Notebook on a nanobody against a VbhA family antitoxin

The target is an antitoxin VbhA family protein from Micrococcaceae, and the sequence used may be one domain of it. Antitoxins of this kind keep a partner toxin in check. The binder is a nanobody of 120 residues, and both chains are numbered sequentially from their first residue.

Target: MSTLKNKSGLTEAEVQSAVEFADAAQYLAGGCTSERARDLSREVLRGNMDADEAVEIRLAEILATGK

Starting nanobody: QVQLQESGGGLVQAGGSLRLSCAASGSTSNIRLMGWYRQAPGKQRELLASITSYGTPVYADSVKDRFTISRDNAKNTVYLQINSLKPEDTAVYYCNSITKVSRTELTDYWGQGTQVTVSS

Folding the sequences together gives this model.
Amino acid sequence: MSTLKNKSGLTEAEVQSAVEFADAAQYLAGGCTSERARDLSREVLRGNMDADEAVEIRLAEILATGK
Amino acid sequence: QVQLQESGGGLVQAGGSLRLSCAASGSTSNIRLMGWYRQAPGKQRELLASITSYGTPVYADSVKDRFTISRDNAKNTVYLQINSLKPEDTAVYYCNSITKVSRTELTDYWGQGTQVTVSS
């Protein structure tokens, strides 16, 4: 269950830890990360999506909706 | 990490103009978008204009004929020229950057805001 590995080789626990670490670092730096951005980062960390693709998707969403 | 400093707000009569500035410092090479938002009392924050790192502007329909976004790459500064101001443009204007902070993550950075007050 928790030992199952994603396509990237990371477990779900490792994916969650990476997101939490990045969030904490950004909070200390004064940044704010949306939940949508975190969802895309998880998909990249799982190996389901390319990192550049995720960035492009999020930028397109922001330009289309302002959110 | 990125720090944003807005300036150029103030009190102006209806029909007037202001130029808002947003200077970016820190890890500016990772900025993918810079934009201007505003929030009036009791209203939701709304996007006004964004500009990509390549200089491509995008505008909200409500302001596209009165507002112009531009950037000075040498100064890492983005401007919002706001013309034909109306009392309903009264709001706090915020600068925002969408910044790539890792291979997989975009993060917002916000300025503190600059007040624009339009008197009739």

Structures and binding outcomes alike were computed from modelled complexes; nothing here was measured.

The modelled site on the target is mostly helical and greasy, with A22, A37, L40, V44, L45, V55, L59, I62 and L63 among its residues. Charge is sparse: D52 and R58 in the helices, K67 in a loop. A second loop, G30 to S34, offers polar backbone.

The starting nanobody covered this site mainly with CDR3. Its I98 touched target I62, K100 formed a salt bridge with D52, L106 lay against V55, R58 and L59, and D108 and Y109 reached the 30 to 34 loop. From CDR1, L33 covered L59, I62 and L63. One feature looked awkward: binder E105 sat close to target D23, and both are acidic.

The first design carried I98F, in CDR3. Given I98F, the variant was expected to equal the running best in binding the target. I98 had touched only I62. F98 reached A37, V55 and R58 instead, but the whole pose shifted, and R32, L33 and L106 each gave up a contact while R32, L47 and K100 found new ones. The gains and losses may simply have offset each other. The starting nanobody remained the running best.

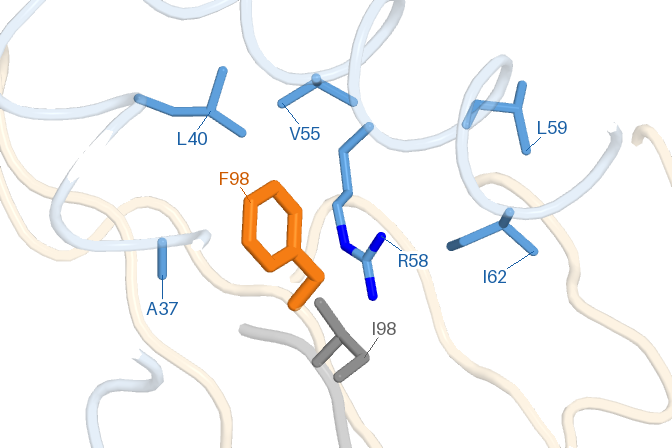
I98F in close-up, with the old side chain gray, the new one orange and target residues A37, V55, R58 and I62 among those in blue. In every panel, a dashed line is a polar contact in that particular model; only those that persist from model to model count as bonds in the text.

The next design took E105H, also in CDR3. When E105H was introduced into the running best, predicted binding was left essentially unchanged. The mutation removed the acid facing D23, and H105 touched A18, A22 and L45 while its side chain hydrogen-bonded to the backbone of A18. T107 lost its contact with G31. The new contacts looked favorable, yet they brought no predicted gain, and the contact list does not say why. The starting nanobody was kept.

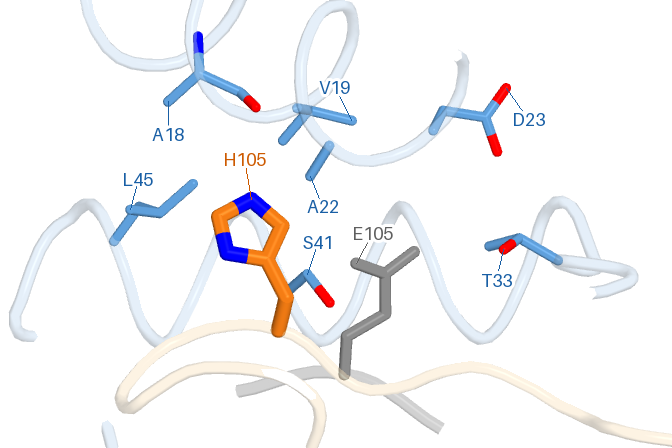
E105H in close-up, with target residues A18, A22, D23 and L45 among those drawn.

L33H/T104D changed CDR1 and CDR3 together. Scoring of L33H/T104D against the target placed it below the running best, as a prediction. L33 had covered L59, I62 and L63; T104 had touched V44 and held S41 through a backbone hydrogen bond. In the variant, neither new residue could be placed reliably. A polar histidine and a charged aspartate both seem poor matches for these greasy neighbors, but the pair was tested together, so neither can be blamed alone. The running best was unchanged.

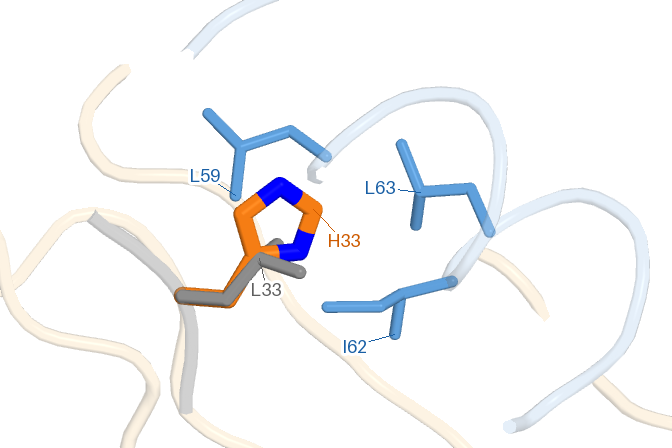
L33H laid onto the earlier design's pose, with target residues L59, I62 and L63.

I98F returned in the following design, now paired with another CDR3 mutation as I98F/E105I. If I had to sum up I98F/E105I in a word, it'd be better, by prediction. F98 again covered A37, V55 and R58, and the pose shifted much as before. I105 touched A22, where E105 had faced D23. Replacing an acid with a greasy side chain probably suits this alanine-lined spot. Since I98F alone had made no difference, E105I may have mattered, but it was not tested by itself. This design became the running best.

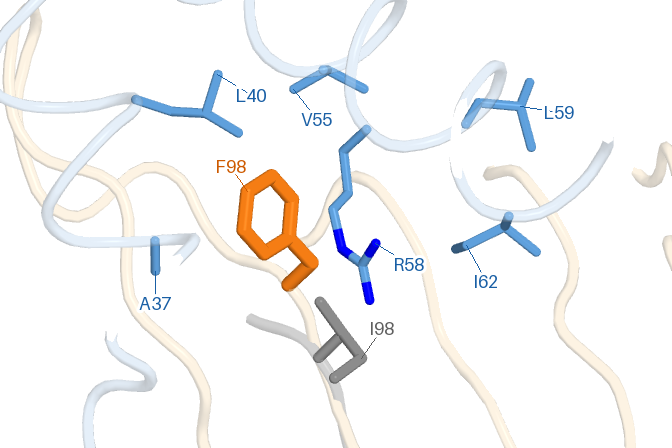
I98F in the paired design, with target residues A37, V55, R58 and I62 among those drawn.

T104A/I105E then altered two neighbors in CDR3, returning the acid to position 105. Consider T104A/I105E, which was predicted to worsen binding by a large margin. A104 kept V44 but lost L45. E105 actually gained contacts, with A18, A22 and L45, plus a side-chain hydrogen bond to the backbone of V19. Elsewhere S50 and V58 both lost I62. The contacts at 105 do not explain the drop; one possible reason is the cost of placing a charge among greasy residues. The two mutations were not separated, and the running best stayed.

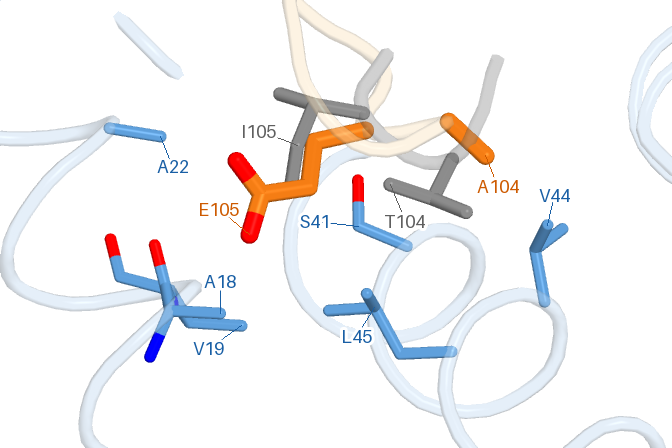
T104A/I105E in close-up, with target residues A18, V19, A22, V44 and L45 among those drawn.

T52S/I105H joined a CDR2 mutation to another change at 105. Given T52S/I105H, the variant was expected to fall short of the running best in binding the target. T52 had touched L59, and the smaller serine hardly reached it. H105 kept A22, added L45 and hydrogen-bonded through its side chain to the backbone of A18. As with the glutamate, more contacts at 105 did not bring a better prediction. The lost contact at 52 may have contributed, but the pair leaves that open. I105 and T52 were retained.

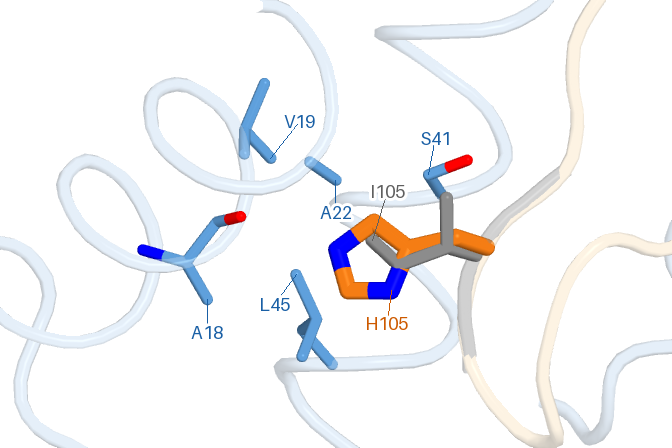
I105H in close-up, with target residues A18, A22 and L45 among those drawn.

L106Y put a large aromatic ring near the middle of CDR3. When L106Y was introduced into the running best, predicted binding was greatly weakened. L106 had touched L40, and its backbone had hydrogen-bonded to S41. Y106 had no dependable placement in the model. Tyrosine is bulkier than leucine and carries a polar hydroxyl, so it may not fit the space leucine occupied. The running best kept L106.

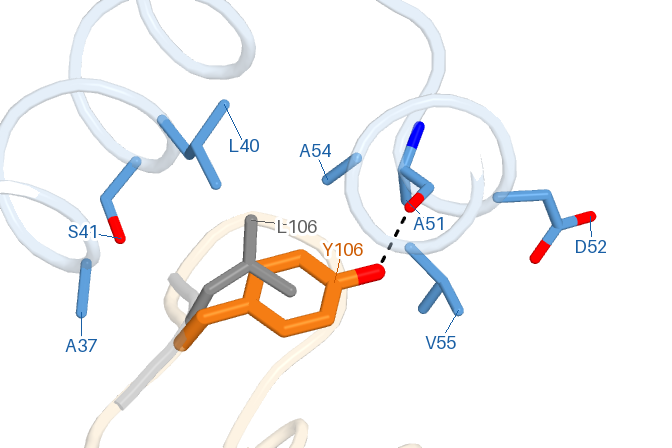
L106Y in close-up, with target residues A37, L40, S41, A54 and V55 among those drawn.

V58T changed a residue in CDR2. Scoring of V58T against the target placed it below the running best, again as a prediction. V58 had lain against I62 and L63, while T58 held only L63. S50 also lost I62, and D108 lost its backbone hydrogen bond with C32, though Y109 picked up Q26. Threonine is close to valine in size but brings a hydroxyl, which is probably less welcome beside isoleucine and leucine. V58 stayed.

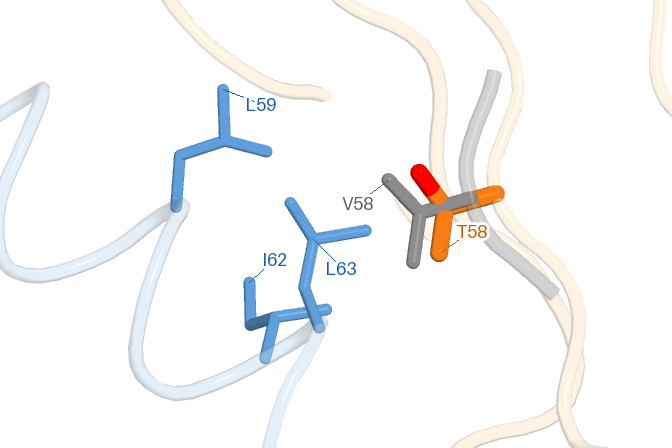
V58T in close-up, with target residues L59, I62 and L63.

S50R/D108R introduced two arginines, one in CDR2 and one in CDR3. If I had to sum up S50R/D108R in a word, it'd be worse, and by a large predicted margin. S50 had touched I62. D108 had hydrogen-bonded to S34 through its side chain and to C32 through its backbone. Neither arginine settled into a trustworthy position. Arginine is long and positively charged, so it can replace neither the small serine nor the acid. Which of the two did more harm was not resolved, and the running best was unchanged.

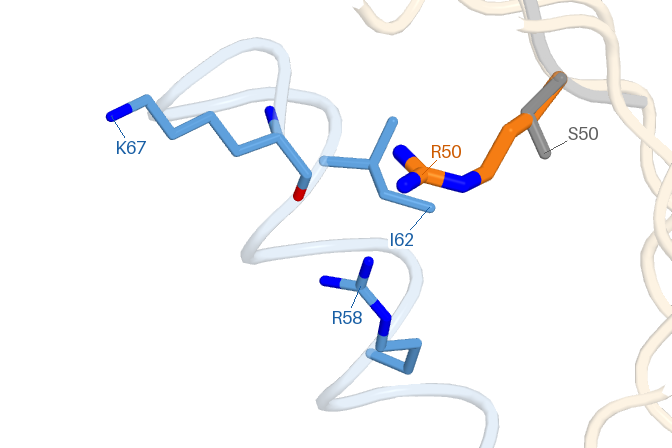
S50R laid onto the earlier design's pose, with target residues R58, I62 and K67.

F98D replaced the CDR3 phenylalanine with an acid. Consider F98D, which was predicted to worsen binding by a large margin. F98 had covered A37, V55 and the side of R58; D98 could not be placed with any certainty. A small charged side chain probably cannot fill the greasy space left by the ring, even with the positive R58 nearby. As a single mutation, this ties the loss to position 98. F98 was kept.

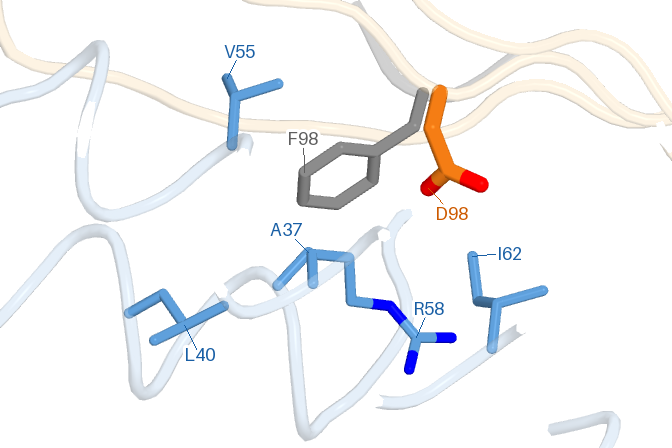
F98D in close-up, with target residues A37, V55, R58 and I62 among those drawn.

L33F was a single mutation in CDR1. Given L33F, the variant was expected to surpass the running best in binding the target. In the shifted pose L33 had touched only R58. F33 covered V55, R58, L59 and I62, and L47 gained a backbone hydrogen bond with G66. There were losses too: L47 left K67, S50 left I62 and T52 left L59. The broader greasy surface of phenylalanine likely outweighed them. L33F was carried forward into the new running best.

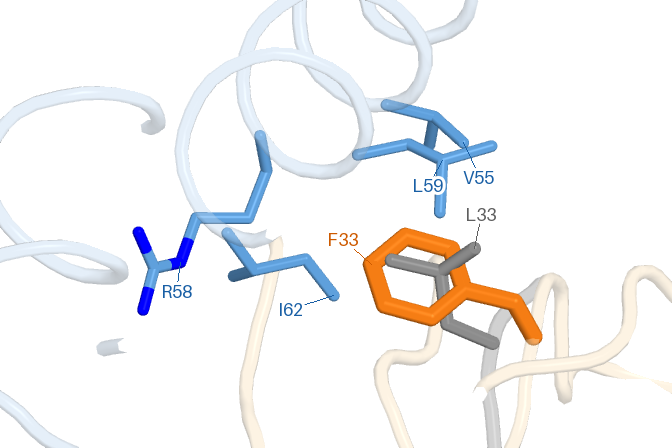
L33F in close-up, with target residues V55, R58, L59 and I62.

V58T/D108G combined the earlier CDR2 mutation with a glycine in CDR3. When V58T/D108G was introduced into the running best, predicted binding was greatly weakened. V58 had touched L63. D108 had hydrogen-bonded through its side chain to S34, including the backbone there. Neither replacement gave a reliable position. Glycine has no side chain with which to make those bonds, which may account for part of the loss. V58T had already been unfavorable alone, so the share due to D108G is uncertain. Both original residues stayed.

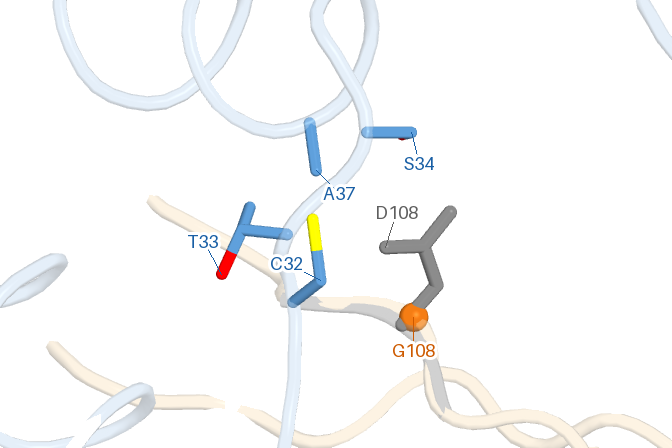
D108G laid onto the earlier design's pose, with target residues C32, T33, S34 and A37.

D108E/Y109L changed the two neighbors at the end of the CDR3 contact region. Scoring of D108E/Y109L against the target placed it above the running best, as a prediction. E108 kept its hydrogen bonding with S34, added a backbone hydrogen bond to T33 and formed a salt bridge with R58. L109 settled against Q26, which Y109 had hardly reached. Q1 and Q3 also gained contacts around A25, Q26 and A29, while T107 lost its hydrogen bond to T33. The longer acid's salt bridge is a plausible reason, but the mutations came together. Both were carried forward in the new running best.

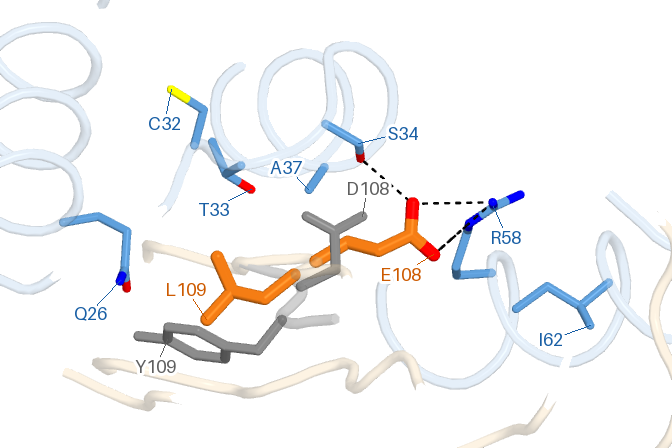
D108E/Y109L in close-up, with target residues Q26, T33, S34 and R58 among those drawn.

L106H revisited the middle of CDR3. If I had to sum up L106H in a word, it'd be worse, with a large predicted loss. L106 now touched S41 and A54 and kept its backbone hydrogen bond to S41. H106 had no position the model could support. Histidine is more polar than leucine, which probably suits this greasy pocket poorly. L106 remained.

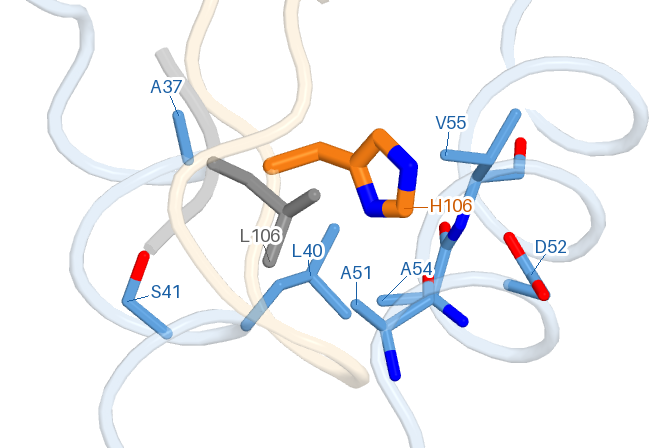
L106H laid onto the earlier design's pose, with target residues L40, S41, A54 and V55 among those drawn.

L106T tried a smaller side chain at the same place. Consider L106T, which was predicted to worsen binding, again by a large margin. The contacts at stake were the same, S41 and A54, and T106 likewise found no dependable place. Threonine is shorter than leucine and carries a hydroxyl, so it likely fills the pocket less well. The running best did not change.

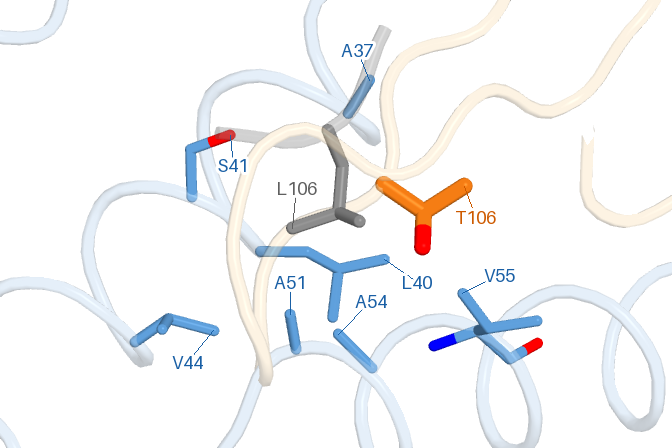
L106T laid onto the earlier design's pose, with target residues L40, S41, V44, A54 and V55 among those drawn.

F33V/F98L trimmed both phenylalanines at once. Given F33V/F98L, the variant was expected to fall short of the running best in binding the target. V33 kept only L59 of the four residues F33 had covered. L98 kept V55 and R58 but lost A37. L106 gained A51 and V55, while L47 lost its backbone hydrogen bond with G66. Smaller greasy side chains probably left some of the surface uncovered, though the two changes cannot be told apart. Both phenylalanines stayed.

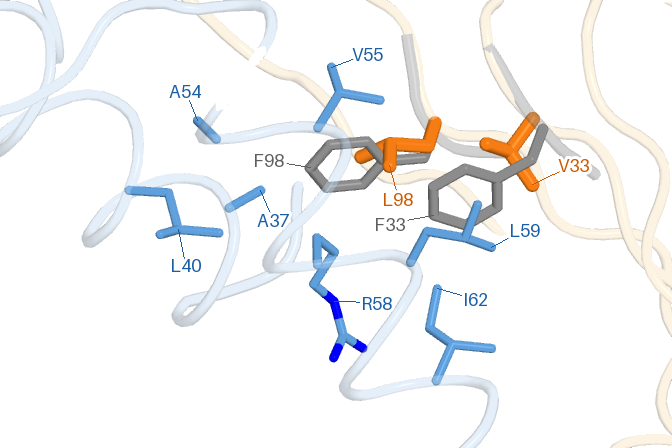
F33V/F98L in close-up, with target residues A37, V55, R58, L59 and I62 among those drawn.

F98G removed the side chain at 98 altogether. When F98G was introduced into the running best, predicted binding was greatly weakened. G98 kept no lasting contact with the target, where F98 had covered A37, V55 and R58. I105 and L106 gained a few contacts, but F33 lost R58 and L47 lost G66. Without a side chain, glycine could not cover the greasy patch, which likely explains much of the drop. F98 was retained.

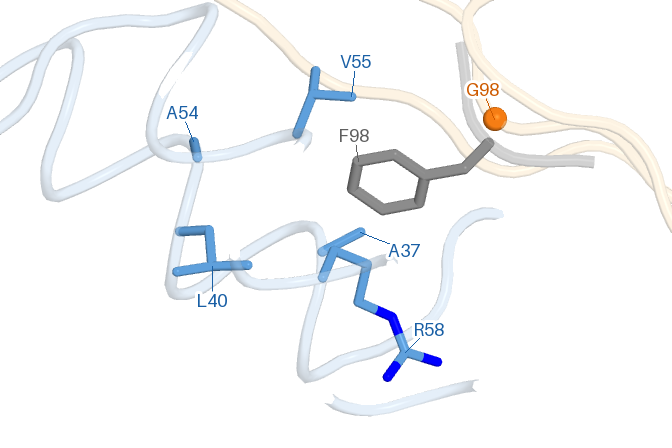
F98G in close-up, with target residues A37, L40, A54, V55 and R58.

The overall best was therefore the design carrying L33F, I98F, E105I, D108E and Y109L, predicted to bind far better than the starting nanobody.

Final nanobody: QVQLQESGGGLVQAGGSLRLSCAASGSTSNIRFMGWYRQAPGKQRELLASITSYGTPVYADSVKDRFTISRDNAKNTVYLQINSLKPEDTAVYYCNSFTKVSRTILTELWGQGTQVTVSS

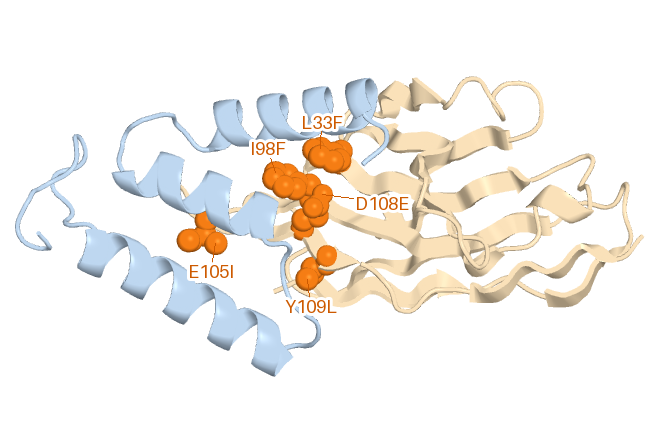
The whole final complex, with the target pale blue, the binder pale orange and the side chains that differ from the start shown as orange spheres.

What the predictions favor on this target is a greasy CDR3 and CDR1 surface, with charge placed only where it has a partner. Position 98 wants a large greasy side chain for A37, V55 and R58: aspartate and glycine were each far worse there, although phenylalanine brought no gain over isoleucine in the starting nanobody. Position 33 favors phenylalanine, which spans V55, R58, L59 and I62; valine and histidine appeared only in weaker pairs. Position 106 was the strictest, since leucine beside S41 and A54 could not be exchanged for tyrosine, histidine or threonine without a large predicted loss. Position 58 prefers valine to threonine against L63.

Position 105, beside A22, seems to favor isoleucine over glutamate or histidine, but every test of isoleucine against them included a second mutation. Position 108 appears to need an acid for S34, with glutamate also reaching R58; arginine and glycine there came only in pairs that did far worse. Leucine at 109 arrived together with that glutamate, so its own value is unknown. Positions 50, 52 and 104 were changed only in pairs, which leaves their preferences open. R32 and K100 both form salt bridges with D52 in the final model, a sensible pairing of charges that was never tested by mutation.

The things to avoid are charged or missing side chains at 98, any of the tested replacements at 106, and the assumption that more contacts mean a better design: at 105, histidine and glutamate gained contacts in designs that were still predicted to be worse.